# Substitutions in a nanobody directed at heptosyltransferase II

Target, lipopolysaccharide heptosyltransferase II from Nitrospirota (possibly one domain): MAKENVKTLLSQSIRTYSGDELKGYIVIVPSTSWQTKRWPAEYFGALITGLQIPSVITGGDADKEIAQKVMDSSKGNGIDLSGRTNLKELVALIAGAKAVVSNDSGPLHIAVALNIPVVALFGPTDPEKTGPYGWNRPGAYGLTVLRSPLNCSPCFKKTCKEPICMSSIPVKTVFEELRKYL

Starting nanobody: QVQLVESGGGSVQAGGSLRLSCAASGQTSKLASMGWFRQAPGKEREGVAALFTGIDLTYYADSVKGRFTVSLDNAKNTVYLQMNSLKPEDTALYYCAAARFAPKDPLSVAEINYWGQGTQVTVSA

Folding the sequences together gives this model.
């Protein structure tokens, strides 16, 4: 079943961390269909490196290039499962995570539906329109929405000549918010 | 697989300054946080100051804010604690500490994986 396959994939990958210490893992959702909605791969990599905990990178076959860029920037600290999960397996993977960091994309909504803590990153889109149910609620636990500080956000453009919208969300800010859920 | 060696402790009069050093060796590239803890006689070990090695963030206990500064020299794998305006209440055994994974609270003893042997700081009135 999906849980057993996910456990197998993780076991094959986790041995590069402490063999005696399993602190759980986080899920990284670095890709989406819109390039303008993507937080820079190198920022995800810096986040993973700063955390030092097992960090699983998700995606389909089309997302392998972005996942590789995150892996390259994580200095070997990430676990690339892009192209390795079907939908049921993705749900199982997210269900077992301590927290999720996601661009505005489908897996974000899975995490919220499963009550898995989420740091969600919004640039060109408006969480009022595309965000998960309850995105603006004050929560003791669960959902942090970080938005681009730029005045052009939200623009809803799929392309941008100077795509600095997402890169204006600092790694430091994401790191601080995510650490609260660990 | 990480060793932490403190130095720089000693005796000083109130109002004085000291700088503690902690040289880290071993698998230091796998450390998420480093910092300083202290234990005064009859008290529990408490967090003093900490930093994240990969993200520019520092944390200080309220009792030392504005007086103490933690810093890291990546080239030397050495973390420092600059202690200014010392008070007799700062008298304690000071420990260098490191965490493998980013802690929820970097000043919490529970999240520390590696400890140094400690260096004594004594502040006289």
């Amino acid at each position: 079943m999906a849980k057993e396959n996910v456990k197998t994939l993780l076991s094959q990958s986790i041995r590069t961390y402490s063999g005696d210490e399993l602190k759980g893992y986080i899920v990284i959702v670095p890709s989406t269909s819109w390039q303008t909605k993507r937080w820079p791969a190198e920022y995800f990599g810096a986040l993973i490196t700063g955390l030092q905990i097992p960090s699983v990178i998700t995606g389909g076959d089309a997302d392998k290039e972005i996942a590789q860029k995150v892996m390259d920037s994580s200095k070997g600290n990430g676990i690339d499962l892009s192209g390795r999960t079907n939908l049921k397996e993705l749900v199982a993977l997210i269900a077992g995570a301590k927290a999720v960091v996601s661009n505005d994309s489908g897996p974000l909504h899975i995490a919220v539906a499963l009550n898995i803590p989420v740091v969600a990153l919004f640039g060109p889109t408006d969480p009022e329109k595309t965000g998960p149910y309850g995105w603006n609620r004050p929560g003791a636990y669960g959902l942090t929405v970080l938005r681009s500080p730029l005045n052009c956000s939200p623009c809803f453009k799929k392309t941008c000549k100077e795509p600095i919208c997402m890169s204006s969300i600092p790694v430091k800010t994401v790191f601080e918010e995510l650490r609260k859920y660990l | 697989q990480v060793q932490l060696v403190e130095s720089g402790g000693g005796s000083v009069q109130a109002g004085g300054s000291l700088r503690l050093s902690c040289a880290a060796s071993g698998q230091t590239s796998k450390l998420a946080s480093m910092g300083w803890f202290r234990q005064a006689p009859g008290k529990e070990r408490e967090g003093v100051a900490a930093l994240f090695t990969g993200i520019d963030l520092t944390y200080y206990a309220d009792s030392v804010k504005g007086r103490f500064t933690v810093s890291l020299d990546n080239a030397k794998n050495t973390v420092y604690l600059q202690m200014n305006s010392l008070k007799p209440e700062d008298t304690a055994l000071y420990y260098c500490a490191a965490a493998r994974f980013a802690p929820k609270d970097p000043l919490s003893v529970a999240e520390i994986n590696y400890w140094g042997q400690g260096t004594q700081v004594t502040v006289s009135a």

The target site combines helical residues, including G50, L51, K172, F175, E176, R179 and K180, with loop residues E21 to K23, Q52, I53 and L182. Numbering is sequential along each chain, without an antibody scheme.

All structures and effects on binding here are computed, not measured. Each trial modifies the baseline, the best design so far.

## Trial 1: L57→N + A102→L

Binder L57, in CDR2, rests against target K172, F175 and E176. A102, in CDR3, contacts target L51 and F175 and hydrogen-bonds to L51, backbone to backbone. As a result of these substitutions, predicted affinity falls sharply. The complex cannot be modelled reliably. Leucine may crowd alanine's space, though asparagine could also contribute.

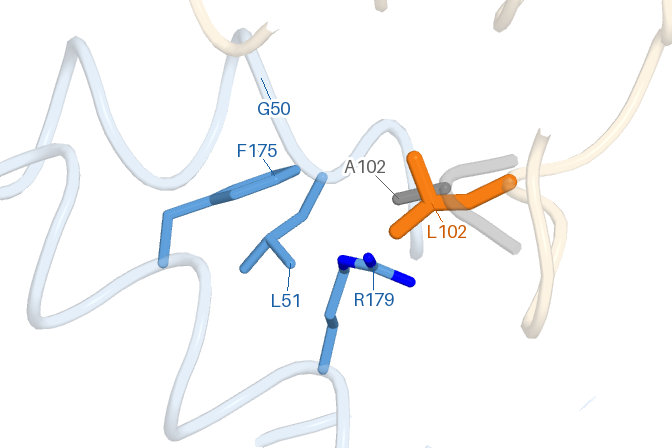
A102→L near target G50, L51, F175 and R179, with the old side chain gray, the new one orange and target residues blue. In every panel, a dashed line is a polar contact in that particular model; a bond that most other predictions lack is treated as absent in the text.

## Trial 2: I55→W + L57→Q

Binder I55, in CDR2, lies against target G50, K172 and F175, sharing the last two with L57. Computed against the baseline, the outcome is strongly negative for binding. No dependable pose emerges. Tryptophan may be too bulky, or glutamine may cover F175 poorly.

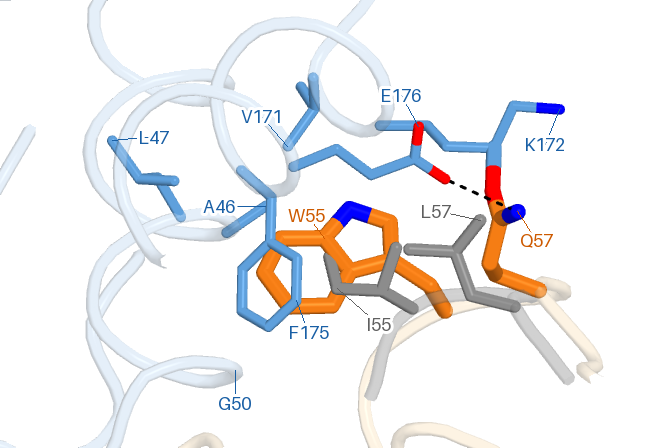
I55→W + L57→Q near target G50, K172, F175 and E176.

## Trial 3: F52→Y + D105→E

Binder F52, in CDR2, sits against target F175 and R179, while D105, in CDR3, only grazes R179. With these substitutions, the nanobody is expected to bind far worse. Its placement becomes uncertain. Both changes look conservative, but burying tyrosine's hydroxyl without a partner could be costly.

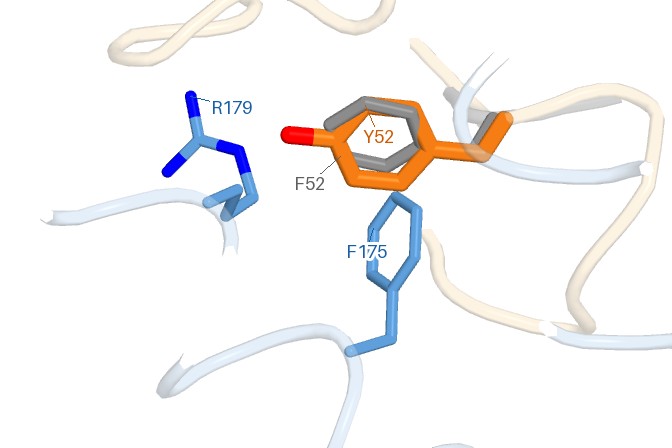
F52→Y near target F175 and R179.

## Trial 4: K30→N + A32→N

In CDR1, binder K30 skims target Q52 and N77, and A32 nestles against Q52. These substitutions bring a large loss of predicted affinity. The model settles on no convincing pose. Asparagine may not fit where alanine did, although the two changes cannot be separated.

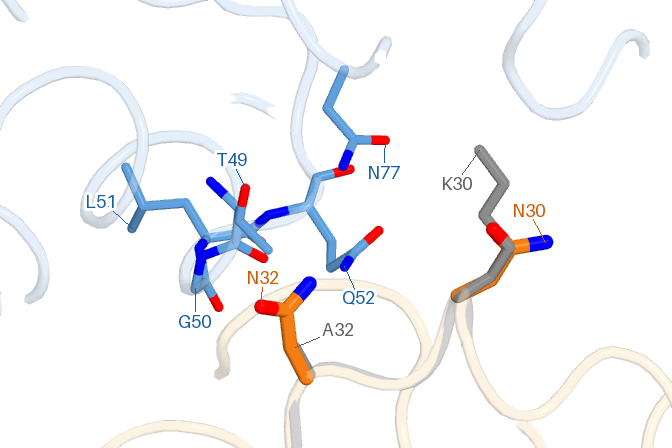
K30→N + A32→N, overlaid on the baseline pose, near target Q52 and N77.

## Trial 5: F52→D + P106→D

Binder F52 covers target F175 and R179, and P106, in CDR3, brushes R179. The computed outcome is strongly negative for binding. No reliable arrangement is found. Aspartate could in principle pair with arginine, but it cannot replace a ring's nonpolar surface, and removing proline may loosen CDR3.

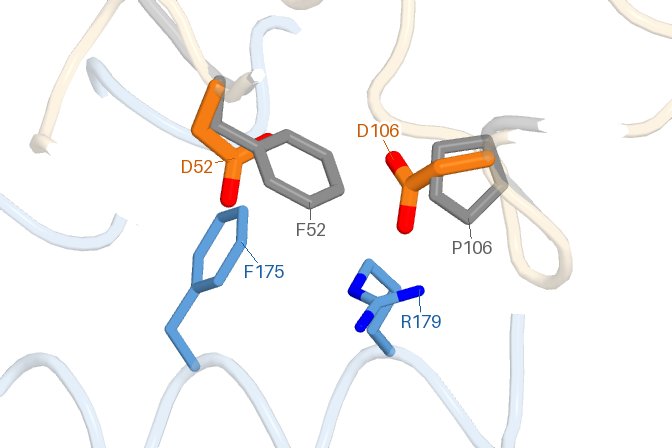
F52→D + P106→D, overlaid on the baseline pose, near target F175 and R179.

## Trial 6: F52→V + L57→I + N113→Q

Binder F52 and L57 both touch target F175, while N113, in CDR3, has no lasting contact. If these substitutions are made, binding is predicted to be much weaker. The pose is again unresolved. Valine and isoleucine are both hydrophobic, so shape probably matters too, with valine perhaps too short to replace the ring.

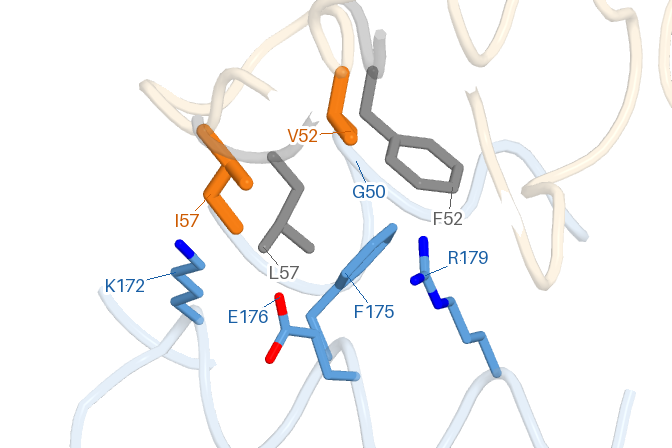
F52→V + L57→I near target K172, F175, E176 and R179.

## Trial 7: F52→D + R100→N + P103→D

Binder F52 meets target F175 and R179. In CDR3, R100 lightly touches target Y17, S18, L51 and Q52, and the P103 backbone hydrogen-bonds to R179. Predicted affinity drops steeply as a result. No trustworthy complex forms. Every replacement of F52 has accompanied such a loss, suggesting that phenylalanine matters, though it is never changed alone.

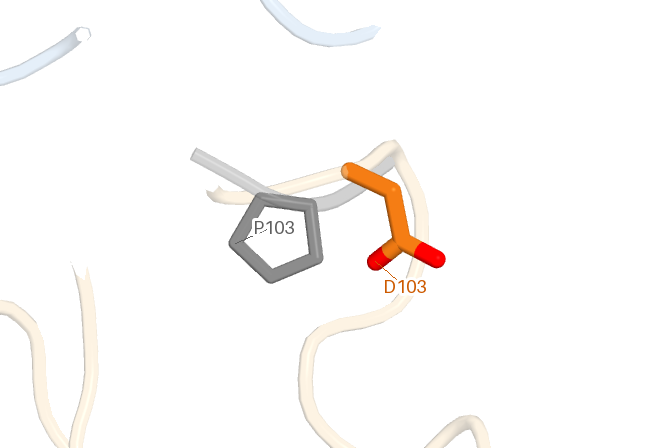
P103→D overlaid on the baseline pose, with no target residue close enough to draw.

## Trial 8: I55→V + A102→D

Binder I55 contacts target G50, K172 and F175, and A102 tucks against L51 and F175. Relative to the baseline, the computed effect on binding is severely negative. The binder's position is undetermined. Valine trims nonpolar surface, and aspartate likely pushes a charge between hydrophobic residues.

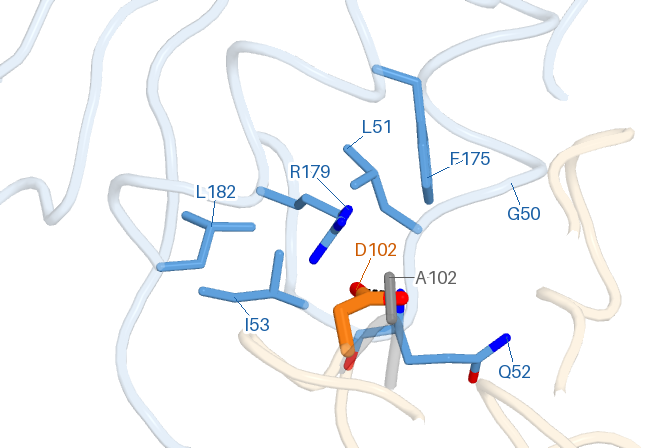
A102→D near target G50, L51, I53, F175 and L182.

## Trial 9: L31→F + R100→K

Binder L31, in CDR1, grazes target Q52, and R100 has only glancing contacts around Y17. With this pair, the nanobody is expected to bind worse. F31 still only grazes Q52, while K100 gains a salt bridge to target E21. These contacts do not explain the loss. The starting design remains the baseline.

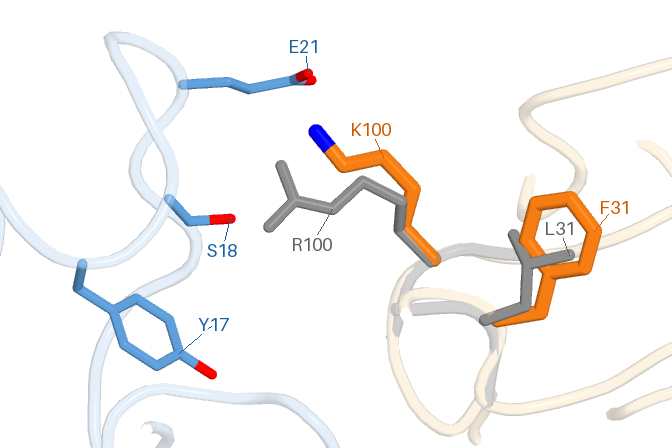
L31→F + R100→K, with target Y17, S18 and E21.

## Trial 10: R100→K + P103→A + D105→E

Binder R100 lies loosely near target Y17, the P103 backbone bonds to target R179, and D105 skims R179. As a result of these substitutions, predicted affinity rises, and this becomes the baseline.

K100 presses against target E21 and forms a salt bridge, A103 keeps the backbone bond, and E105 stays peripheral. The same bridge accompanied a loss in trial 9, so it guarantees nothing. That E105 is accommodated here points toward F52→Y as the problem in trial 3.

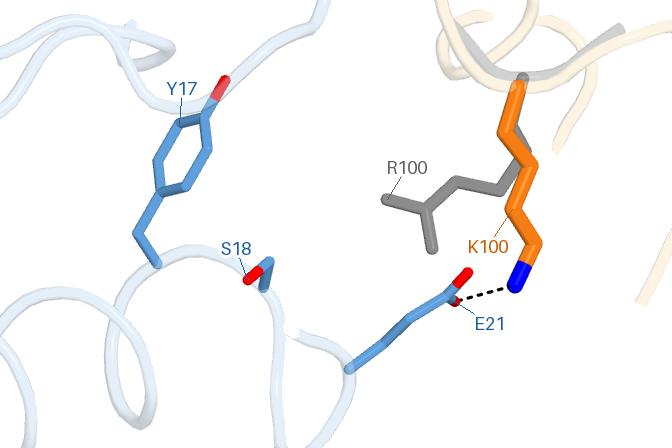
R100→K near target Y17, S18 and E21.

## Trial 11: K100→R + E105→D

Binder K100 pairs with target E21, and E105 brushes R179. Both revert to their starting residues. The computed outcome is positive for binding, giving a new baseline.

R100 hydrogen-bonds to the backbone of target Y17, and D105 remains marginal. Only P103→A now separates this design from the start, so that substitution accounts for the net gain. The bond to R179 exists with either residue, but alanine may let the loop settle more comfortably.

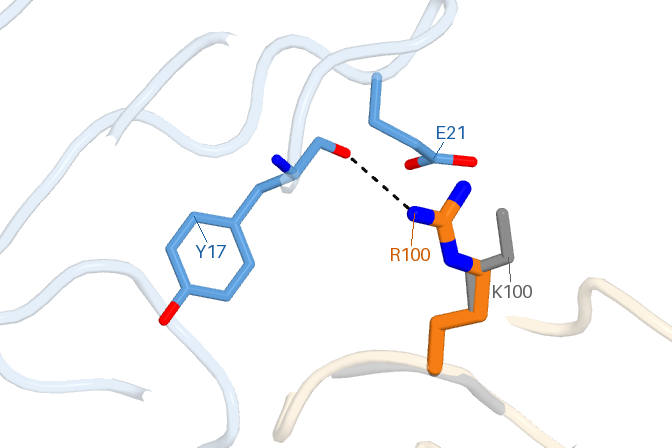
K100→R near target Y17 and E21.

## Trial 12: A103→P + K104→R + S108→D

Binder A103 and K104 both hydrogen-bond through their backbones to target R179, while S108, also in CDR3, makes no stable contact. If these substitutions are made, the nanobody is predicted to bind worse, so the baseline stands.

Both bonds persist and D108 stays clear of the target. R104 adds contact with target K180 and a hydrogen bond to the L182 backbone, and binder D56 gains a salt bridge to target K172. Restoring proline plausibly outweighs these additions.

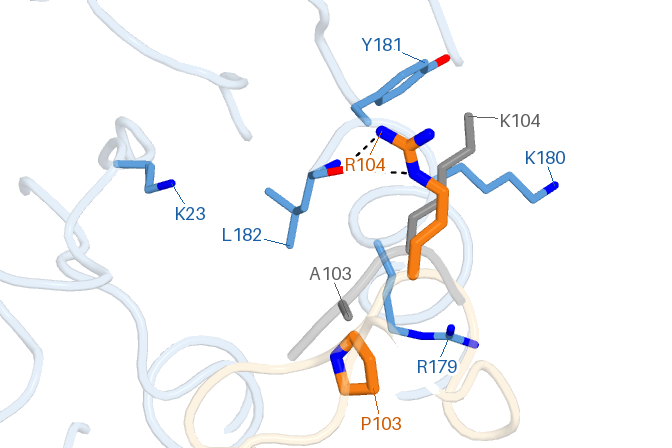
A103→P + K104→R near target R179, K180 and L182.

## Trial 13: L57→T + Y59→E

Binder L57 lies on target K172, F175 and E176. Y59, also in CDR2, rests on and hydrogen-bonds to E176 and R179. The substitutions raise predicted affinity, and both enter the baseline.

T57 keeps leucine's three contacts and adds a hydrogen bond to E176. E59 forms a salt bridge with R179, while binder F101 loses touch with target K23. The new polar pairings probably suit this charged helix face, though neither substitution is isolated.

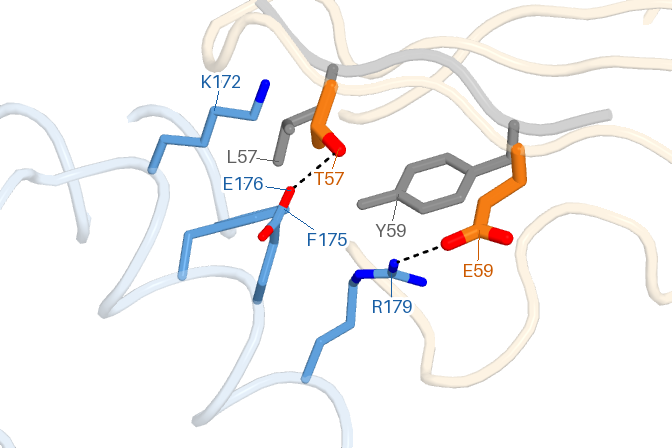
L57→T + Y59→E near target K172, F175, E176 and R179.

## Trial 14: F101→Y + P106→R

Binder F101, in CDR3, lies against target E21, L22, Q52 and I53, and P106 grazes R179. Computed against the baseline, the outcome is strongly negative for binding, and neither substitution is kept.

Y101 retains only Q52 and I53, and binder S29 loses its backbone hydrogen bond to target Q52. R106 makes little contact. The hydroxyl may displace the ring, or losing proline may reshape the loop.

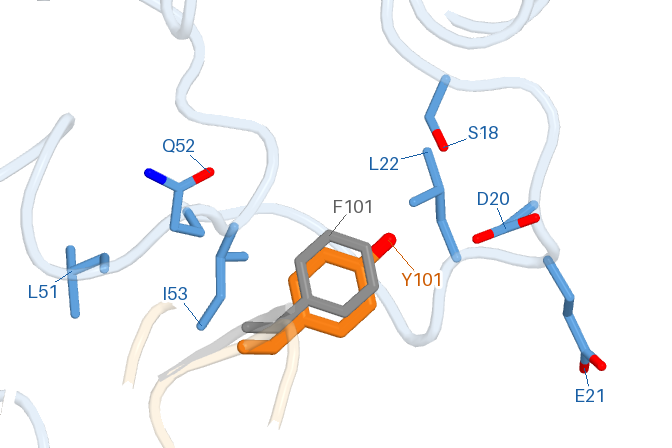
F101→Y near target E21, L22, Q52 and I53.

## Trial 15: A102→S + N113→D

Binder A102 touches target L51 and F175, and N113 now brushes target E21. With these substitutions, binding is expected to be far weaker, so the baseline is unchanged.

S102 adds hydrogen bonds to the target G50 and L51 backbones but leaves F175. Binder T57 also loses F175, and F101 loses E21 and L22. D113 has no lasting contact and may be repelled by E21. The added bonds apparently cannot repay the lost packing.

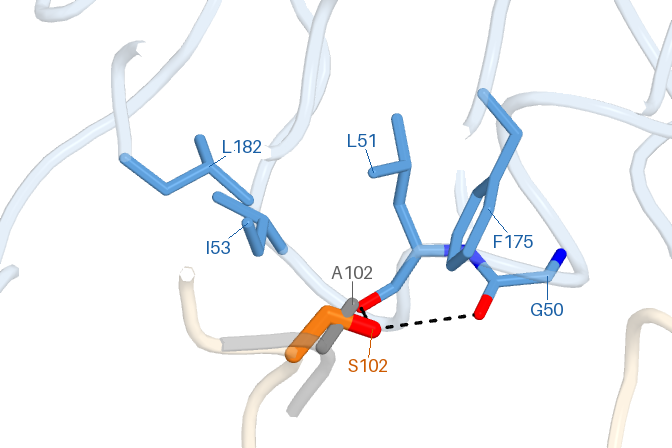
A102→S near target G50, L51 and F175.

## The best design

The best design, from trial 13, carries L57→T + Y59→E + P103→A. Its interface is modelled with confidence, and it is predicted to bind far better than the start.

Final sequence: QVQLVESGGGSVQAGGSLRLSCAASGQTSKLASMGWFRQAPGKEREGVAALFTGIDTTEYADSVKGRFTVSLDNAKNTVYLQMNSLKPEDTALYYCAAARFAAKDPLSVAEINYWGQGTQVTVSA

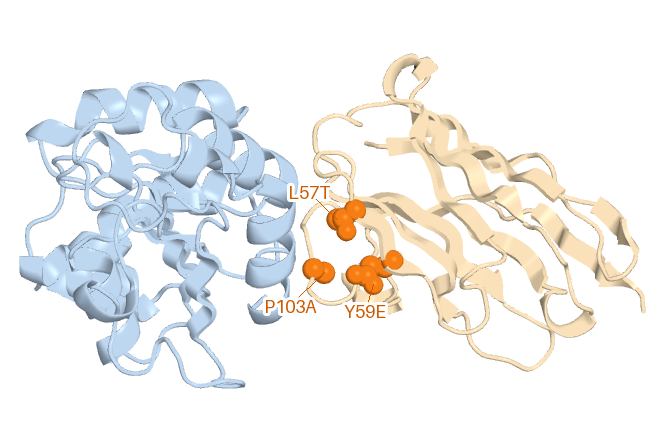
The final complex, with the target pale blue, the binder pale orange and side chains differing from the start as orange spheres.

## What this target wants

The predictions favor nonpolar cover for target F175 from binder F52, I55 and A102, with F101 against the neighboring loops and a small A32 beside target Q52. Around this core, they favor threonine at binder 57 toward target E176, glutamate at 59 toward R179, and alanine over proline at 103.

The final model also has binder backbone bonds from S29 to target Q52, D56 to K172, A102 to L51, and A103 and K104 to R179. Salt bridges join binder R100 to target E21 and binder E111 to target K23.

The predictions argue against resizing the core side chains or making them polar, even by one hydroxyl, although that evidence comes from combined substitutions. Extra hydrogen bonds and salt bridges look most useful when the nonpolar packing stays intact.